# Side chains at the interface of a minibinder and the ATP synthase epsilon chain

The target is the epsilon chain of ATP synthase from Pseudomonadota, a subunit of the enzyme's central stalk.

Target sequence: MTLALEIISPERLLLARQVSMVVIPGTEGDLGILPEHAKLITSLRGGMIDIYEDDEIIDRFFVSGGFAEITETRCTVLADEIMKLADINRDTAAEQLAAAETEYRDVDEADPTAWRNASDRLITAQARIDALAHQ

The site is mainly a face of beta sheet with its adjoining loops, and the binder is a 68-residue minibinder that meets it with strands of its own.

Starting binder sequence: SIGLFALLVYHHKGRELRIFVAKYPNGRFTVVGLLEYEGEVTQDSAANLSEAEADEVAERIIREFYAQ

Predicted starting complex, target first:
Amino acid sequence: MTLALEIISPERLLLARQVSMVVIPGTEGDLGILPEHAKLITSLRGGMIDIYEDDEIIDRFFVSGGFAEITETRCTVLADEIMKLADINRDTAAEQLAAAETEYRDVDEADPTAWRNASDRLITAQARIDALAHQ
Amino acid sequence: SIGLFALLVYHHKGRELRIFVAKYPNGRFTVVGLLEYEGEVTQDSAANLSEAEADEVAERIIREFYAQ
Repeated sequence: MTLALEIISPERLLLARQVSMVVIPGTEGDLGILPEHAKLITSLRGGMIDIYEDDEIIDRFFVSGGFAEITETRCTVLADEIMKLADINRDTAAEQLAAAETEYRDVDEADPTAWRNASDRLITAQARIDALAHQ
Repeated sequence: SIGLFALLVYHHKGRELRIFVAKYPNGRFTVVGLLEYEGEVTQDSAANLSEAEADEVAERIIREFYAQ
């Protein structure tokens, strides 16, 4: 039994394949999606998508956040930034974290939208670094 | 983070079209159409749209879907 996984960005369809399971980075915790999962639409934080075939991880993608639409037969992930973990440059990730830390430090806390955006970027940048540390 | 604003689903001649309308924190929109036929999926999309432009893109994708 398999699940149709679709990983898309505004620019292109990155992956469409049948998989045994996928783990996605839900904002309230990682979600393991198997075939016949109840219907769900959920927000994603910055973090890893782990793709399984027969209990083995066959690929890993980093996403900057987004959403997932889940049905009993399908999991569709839309995110702006999606990258194979193996393709992430460590020096670029470190620069992105430093920039996000500066933005967060400098943000006007009285502006709720700016504060949320800075917080989300920091969370994503830290998650990217954490993913590299566990390679 | 981006969020799903609308999801539209159409069926015609054994094909399925799903249109995801996503809204960004900055108020801009992205429209992604996924066309599925016999297990193959293709994408038609546009990004950095106003709400009115998103409506126009969605209408174009739907029109092209039914014209096939």

On the target, I8, I41, F67 and L78 offer nonpolar surface, alongside the polar E6, E69, R74 and T76. The stretch from S9 to L13 turns through P10, and other target loops contribute G65, G66 and D80.

All structures and outcomes here are computed, with binding judged from predicted interfaces and never measured. Each trial makes one substitution in the incumbent, the best design so far.

## The binder's N-terminal loop and strands

What follows from I to V at position 2? Predicted binding is essentially unchanged, and the starting design remains the incumbent. In the binder's N-terminal loop, I2 rests against target G66 and F67, while the shorter valine keeps only G66. A similar branched, nonpolar side chain appears to serve about equally well.

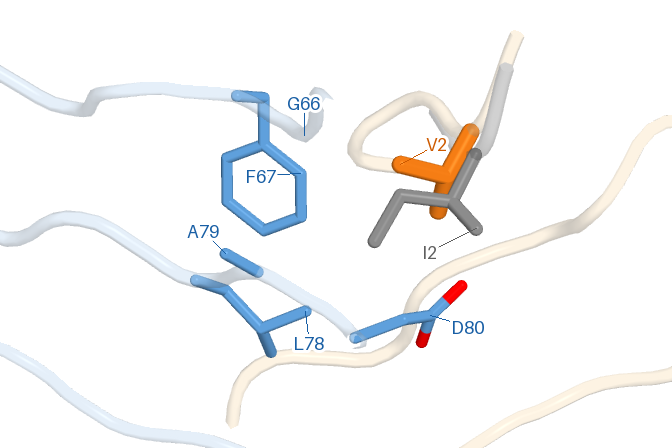
I to V at position 2, with the old side chain in gray, the new one in orange, and target G66, F67, L78, A79 and D80 in blue. Each close-up shows one of several predicted models, with close polar atoms joined by dashes; the text follows the consensus of the predictions, so the two can differ.

How does S to L at position 45 fare? It underperforms badly in silico and is dropped. S45, on the binder's fourth strand, forms a hydrogen bond to the backbone of target P10. Leucine's side chain cannot make that bond, which may explain the loss, but the variant has no reliably modelled placement from which to read new contacts.

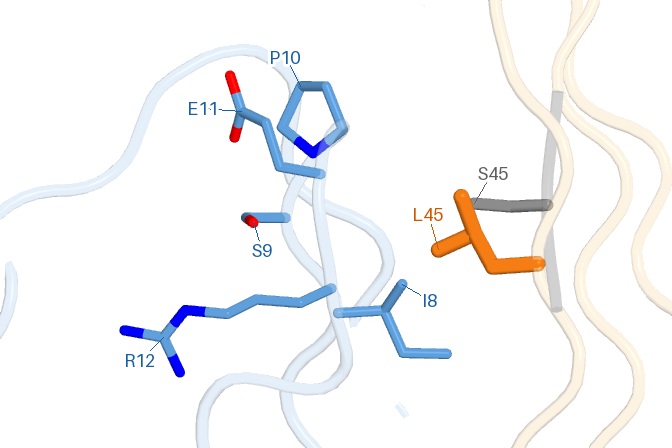
S to L at position 45, beside target I8, S9, P10, E11 and R12.

What does A to F at position 22 do? It is predicted to weaken binding, so alanine stays. On the binder's second strand, A22 only grazes target F67 and L78. Phenylalanine settles against L78, but the neighbouring contacts shift: binder F20 trades target F67 and T76 for L78, and binder I2 leaves target G66. The added ring seems to disturb the packing around it.

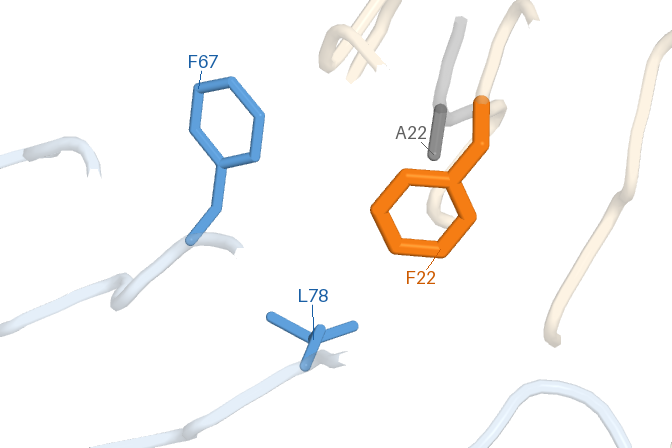
A to F at position 22, with target F67 and L78.

## Around the target's proline turn

What is the effect of Q to M at position 43? Predicted binding is stronger, and this variant becomes the incumbent. Q43, on the binder's fourth strand, hydrogen-bonds to the backbone of target S9 and L13 and lies against R12 and L13. Methionine gives up the bonds but keeps the packing and extends it to target I8 and E11. A flexible nonpolar chain may suit this surface better than an amide that must shed water to bind.

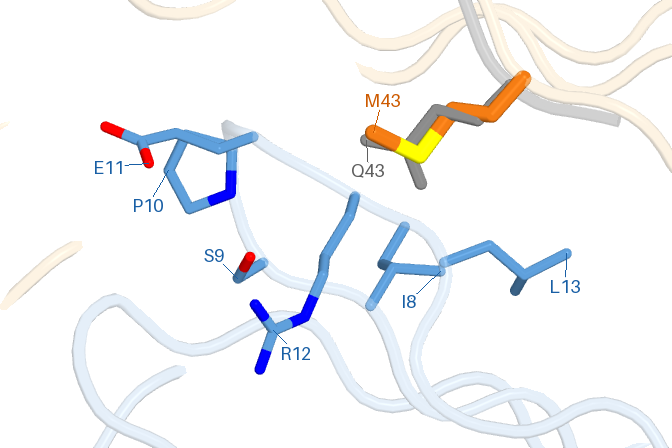
Q to M at position 43, along the target stretch from I8 to L13.

How does T to A at position 30 compare? It outperforms the incumbent in silico and is carried forward with M43. From the binder's third strand, both residues touch target P10. Elsewhere, binder F20 gains target L78, while binder Y24 loses its hydrogen bond to target D80 and binder V41 leaves target L13. A smaller side chain may let the proline sit more comfortably, though the contacts alone do not establish this.

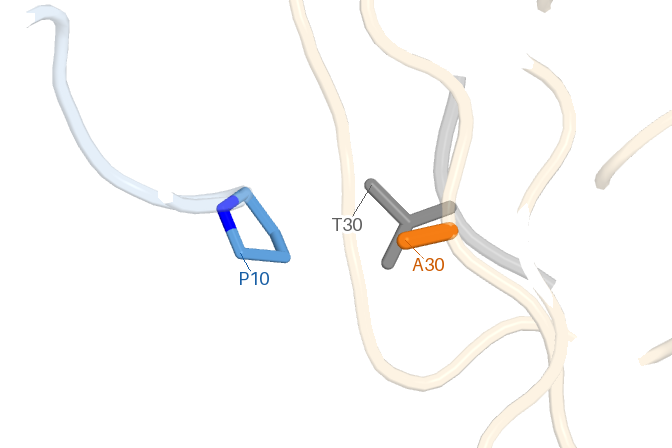
T to A at position 30, with target P10.

## The loop beside target L78, A79 and D80

What happens with I to W at position 2? The result is a large predicted loss, and isoleucine stays. In the current incumbent, binder I2 lies against target L78 and A79. Tryptophan keeps these and adds target P10 and D80, while binder S1 loses target G65. Despite touching more of the target, the bulky ring may push the loop out of place.

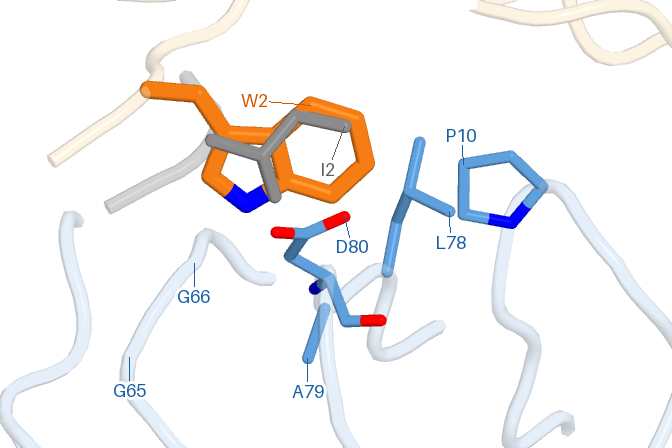
I to W at position 2, among target P10, G65, G66, L78, A79 and D80.

And I to R at position 2? Predicted binding is much weaker, so the incumbent stands. Arginine touches target A79 and forms a salt bridge with D80, but neither it nor binder F20 retains contact with target L78. The charge pair apparently cannot repay the lost nonpolar packing.

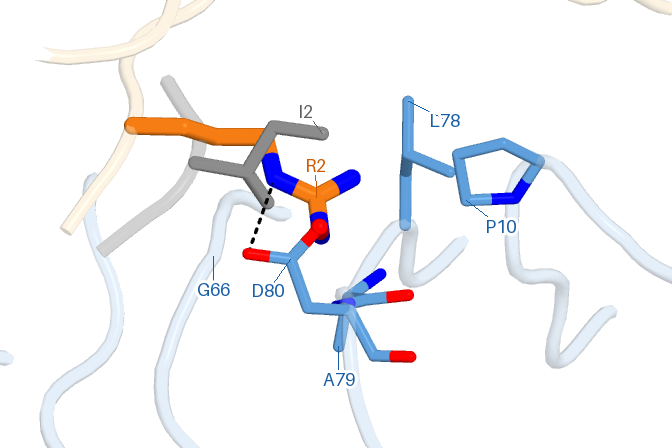
I to R at position 2, with target P10, G66, L78, A79 and D80.

Where does I to Q at position 2 lead? It is predicted to weaken binding greatly and is set aside. Glutamine gives up the hold on target L78 and A79 and merely brushes G65, G66 and D80. As with tryptophan and arginine, binder S1 loses target G65. A polar amide seems a poor replacement for compact hydrocarbon here.

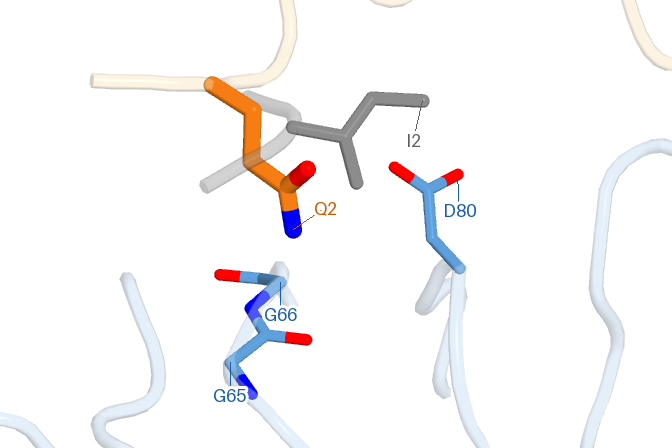
I to Q at position 2, with the old binder overlaid on the new pose near target G65, G66 and D80.

## The rim of the interface

What comes of M to W at position 43? The variant underperforms in silico, and methionine is kept. In the incumbent, binder M43 rests on target R12 and L13, and tryptophan retains both while adding E11. These contacts do not explain the loss, although a rigid ring may follow the surface less well than a flexible chain.

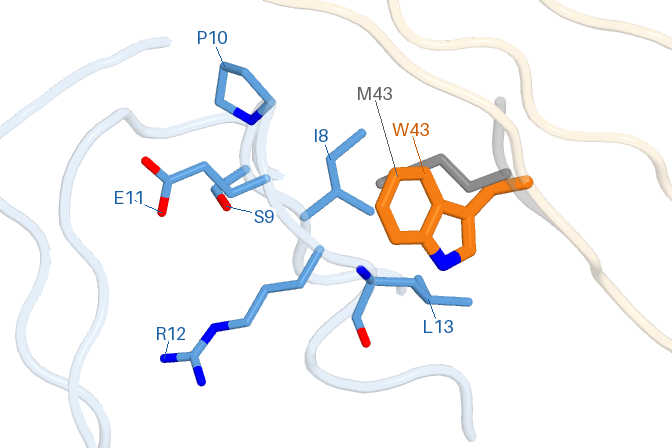
M to W at position 43, along target residues I8 to L13.

How does S to D at position 45 turn out? It brings a predicted loss, so serine stays. Aspartate touches target E11 but lacks serine's hydrogen bond to the backbone of target P10. Placing one acidic residue beside another may add a penalty. Together with the leucine result, this suggests that the small hydroxyl donor matters.

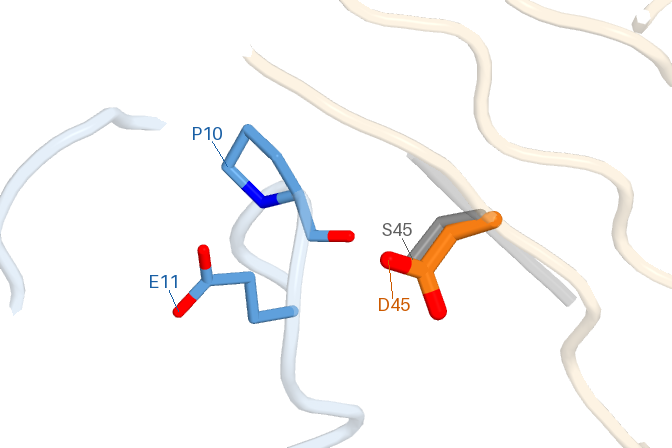
S to D at position 45, with target P10 and E11.

What about A to I at position 30? Predicted binding is weaker, and alanine remains. Isoleucine still meets target P10, but binder S1, I2 and F20 lose target G65, A79 and L78, respectively. Since threonine also ranks below alanine, a branched side chain here probably alters how the binder sits.

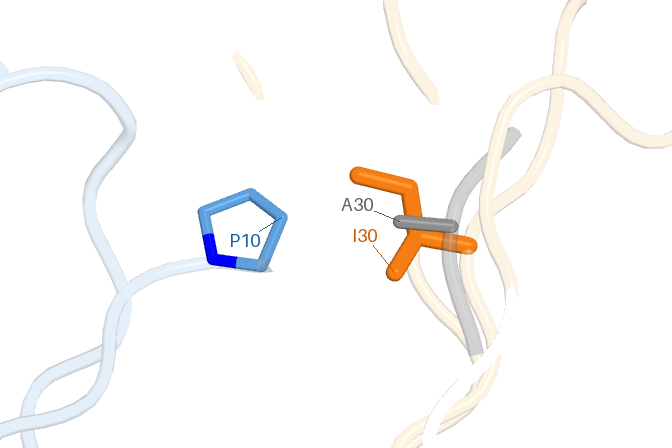
A to I at position 30, next to target P10.

What does I to S at position 2 bring? It underperforms in silico and is not kept. Where isoleucine presses against target L78 and A79, serine makes only glancing contact with G66, F67, L78 and D80. The predicted loss is smaller than with tryptophan, arginine or glutamine, perhaps because serine forfeits packing without dislodging binder S1.

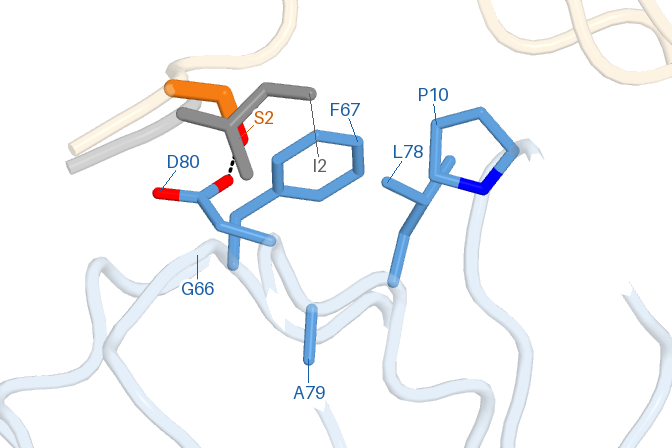
I to S at position 2, among target P10, G66, F67, L78, A79 and D80.

## Across the binder's sheet

How does F to Y at position 20 fare? It is predicted to strengthen binding, and Y20 joins A30 and M43 in the incumbent. On the binder's second strand, F20 lies across target F67, T76 and L78. Tyrosine preserves that packing, reaches target E69, and hydrogen-bonds to E69 and R74. The hydroxyl appears to engage the polar border of the patch, outweighing the loss of the salt bridge between binder E16 and target R74.

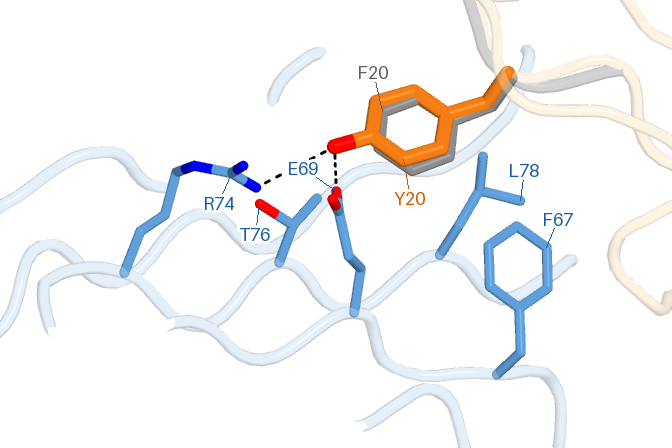
F to Y at position 20, with target F67, E69, R74, T76 and L78.

What follows from V to R at position 32? A large predicted loss leaves valine in place. From the binder's third strand, V32 contacts target L78. Arginine keeps L78, adds target I8 and hydrogen-bonds to the backbone of target S9, but binder I2 shifts from target L78 and A79 to G66, F67 and D80. A long charged chain amid nonpolar residues, together with the shifted loop, probably costs more than the bond returns.

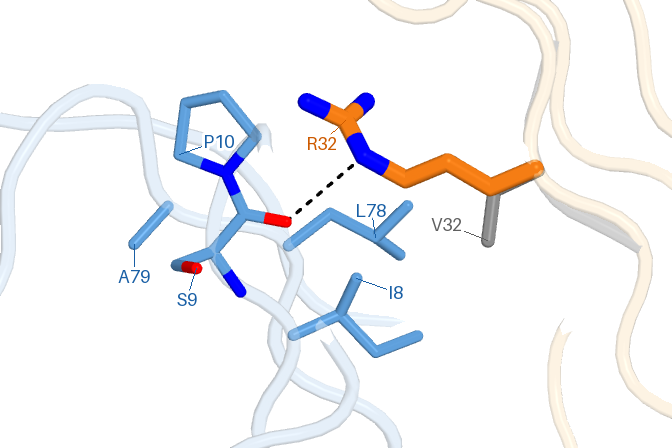
V to R at position 32, with target I8, S9, P10, L78 and A79.

What is the effect of A to K at position 6? Predicted binding holds about level, and the incumbent is retained. Neither residue at this position on the binder's first strand makes lasting contact with the target, which likely explains the indifference. Binder Y24 regains its hydrogen bond to target D80 without evident benefit.

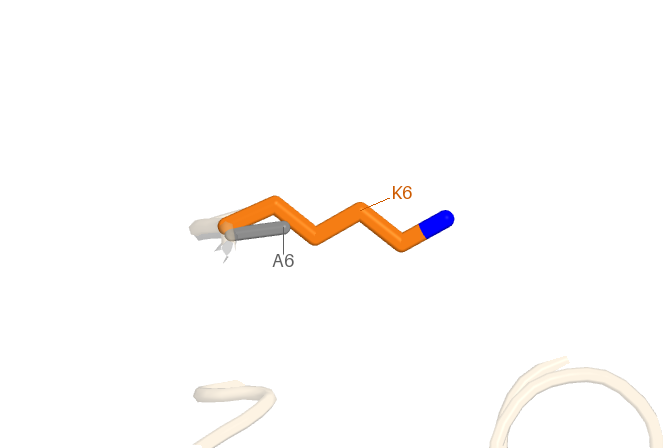
A to K at position 6, with no target residue near enough to be drawn.

How does Y to K at position 20 compare? Predicted binding is far weaker, so tyrosine stays. Lysine forms a salt bridge with target E69 and still touches T76, but gives up the ring's packing on F67 and L78 and the hydrogen bond to R74. Binder R18 also loses its bond to target T76, and binder V32 leaves target L78. Complementary charge seems unable to replace the aromatic ring.

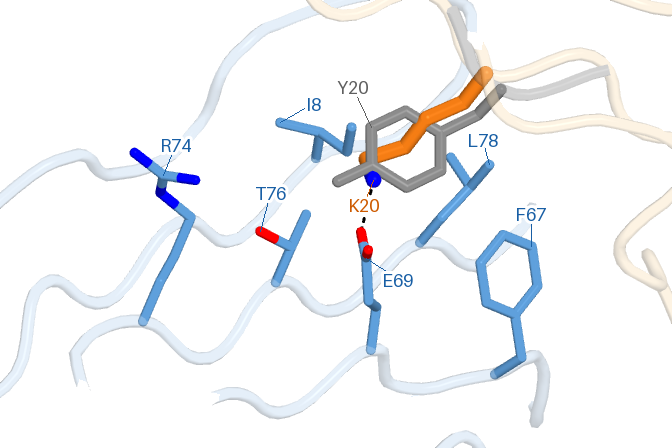
Y to K at position 20, with target I8, F67, E69, R74, T76 and L78.

What happens with M to S at position 43? The substitution is predicted to weaken binding, and methionine is retained. Binder M43 lies against target R12 and L13, which serine scarcely reaches. The short polar side chain presumably leaves that surface uncovered.

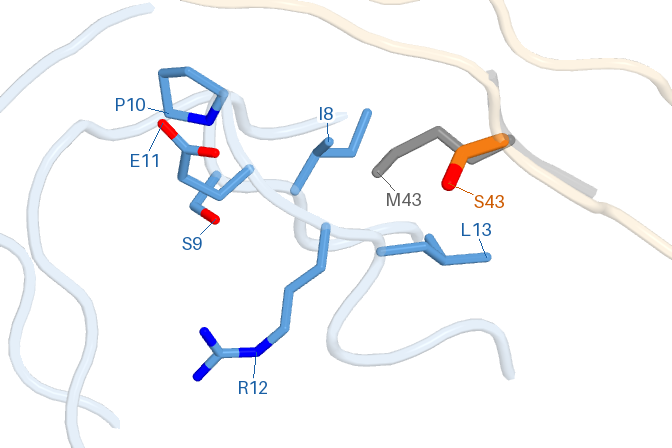
M to S at position 43, beside target residues I8 to L13.

## The whole interface

The best design of the series carries F to Y at position 20, T to A at position 30 and Q to M at position 43. It far outperforms the starting design in silico, and its interface is predicted with confidence.

Final binder sequence: SIGLFALLVYHHKGRELRIYVAKYPNGRFAVVGLLEYEGEVTMDSAANLSEAEADEVAERIIREFYAQ

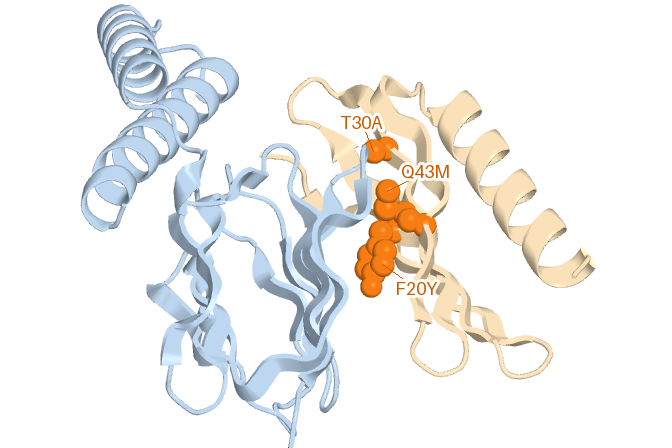
The whole final complex, with the target in pale blue, the binder in pale orange and the side chains that differ from the start as orange spheres.

The predictions favor a binder that covers the target's nonpolar sheet and bonds to its polar border. At binder position 20, that means an aromatic ring over target F67, T76 and L78, with a hydroxyl for E69 and R74. Compact aliphatic residues suit binder positions 2 and 32, near target L78. Around the target's P10 turn, the preferred binder residues are a small alanine at 30, a flexible nonpolar methionine at 43 and a hydrogen-bonding serine at 45.

Other modelled contacts go untested by substitution. These include binder L4 on target I41 and F67, binder L34 on target I8, and binder R18 pairing with target E6 and T76.

The predictions disfavor added bulk at binder positions 22 and 30, tryptophan at 2 or 43, polar residues at those same two positions, and leucine or aspartate at 45. They also argue against placing a positive charge at binder position 2, 20 or 32, where predicted binding falls sharply even when a new salt bridge or hydrogen bond forms.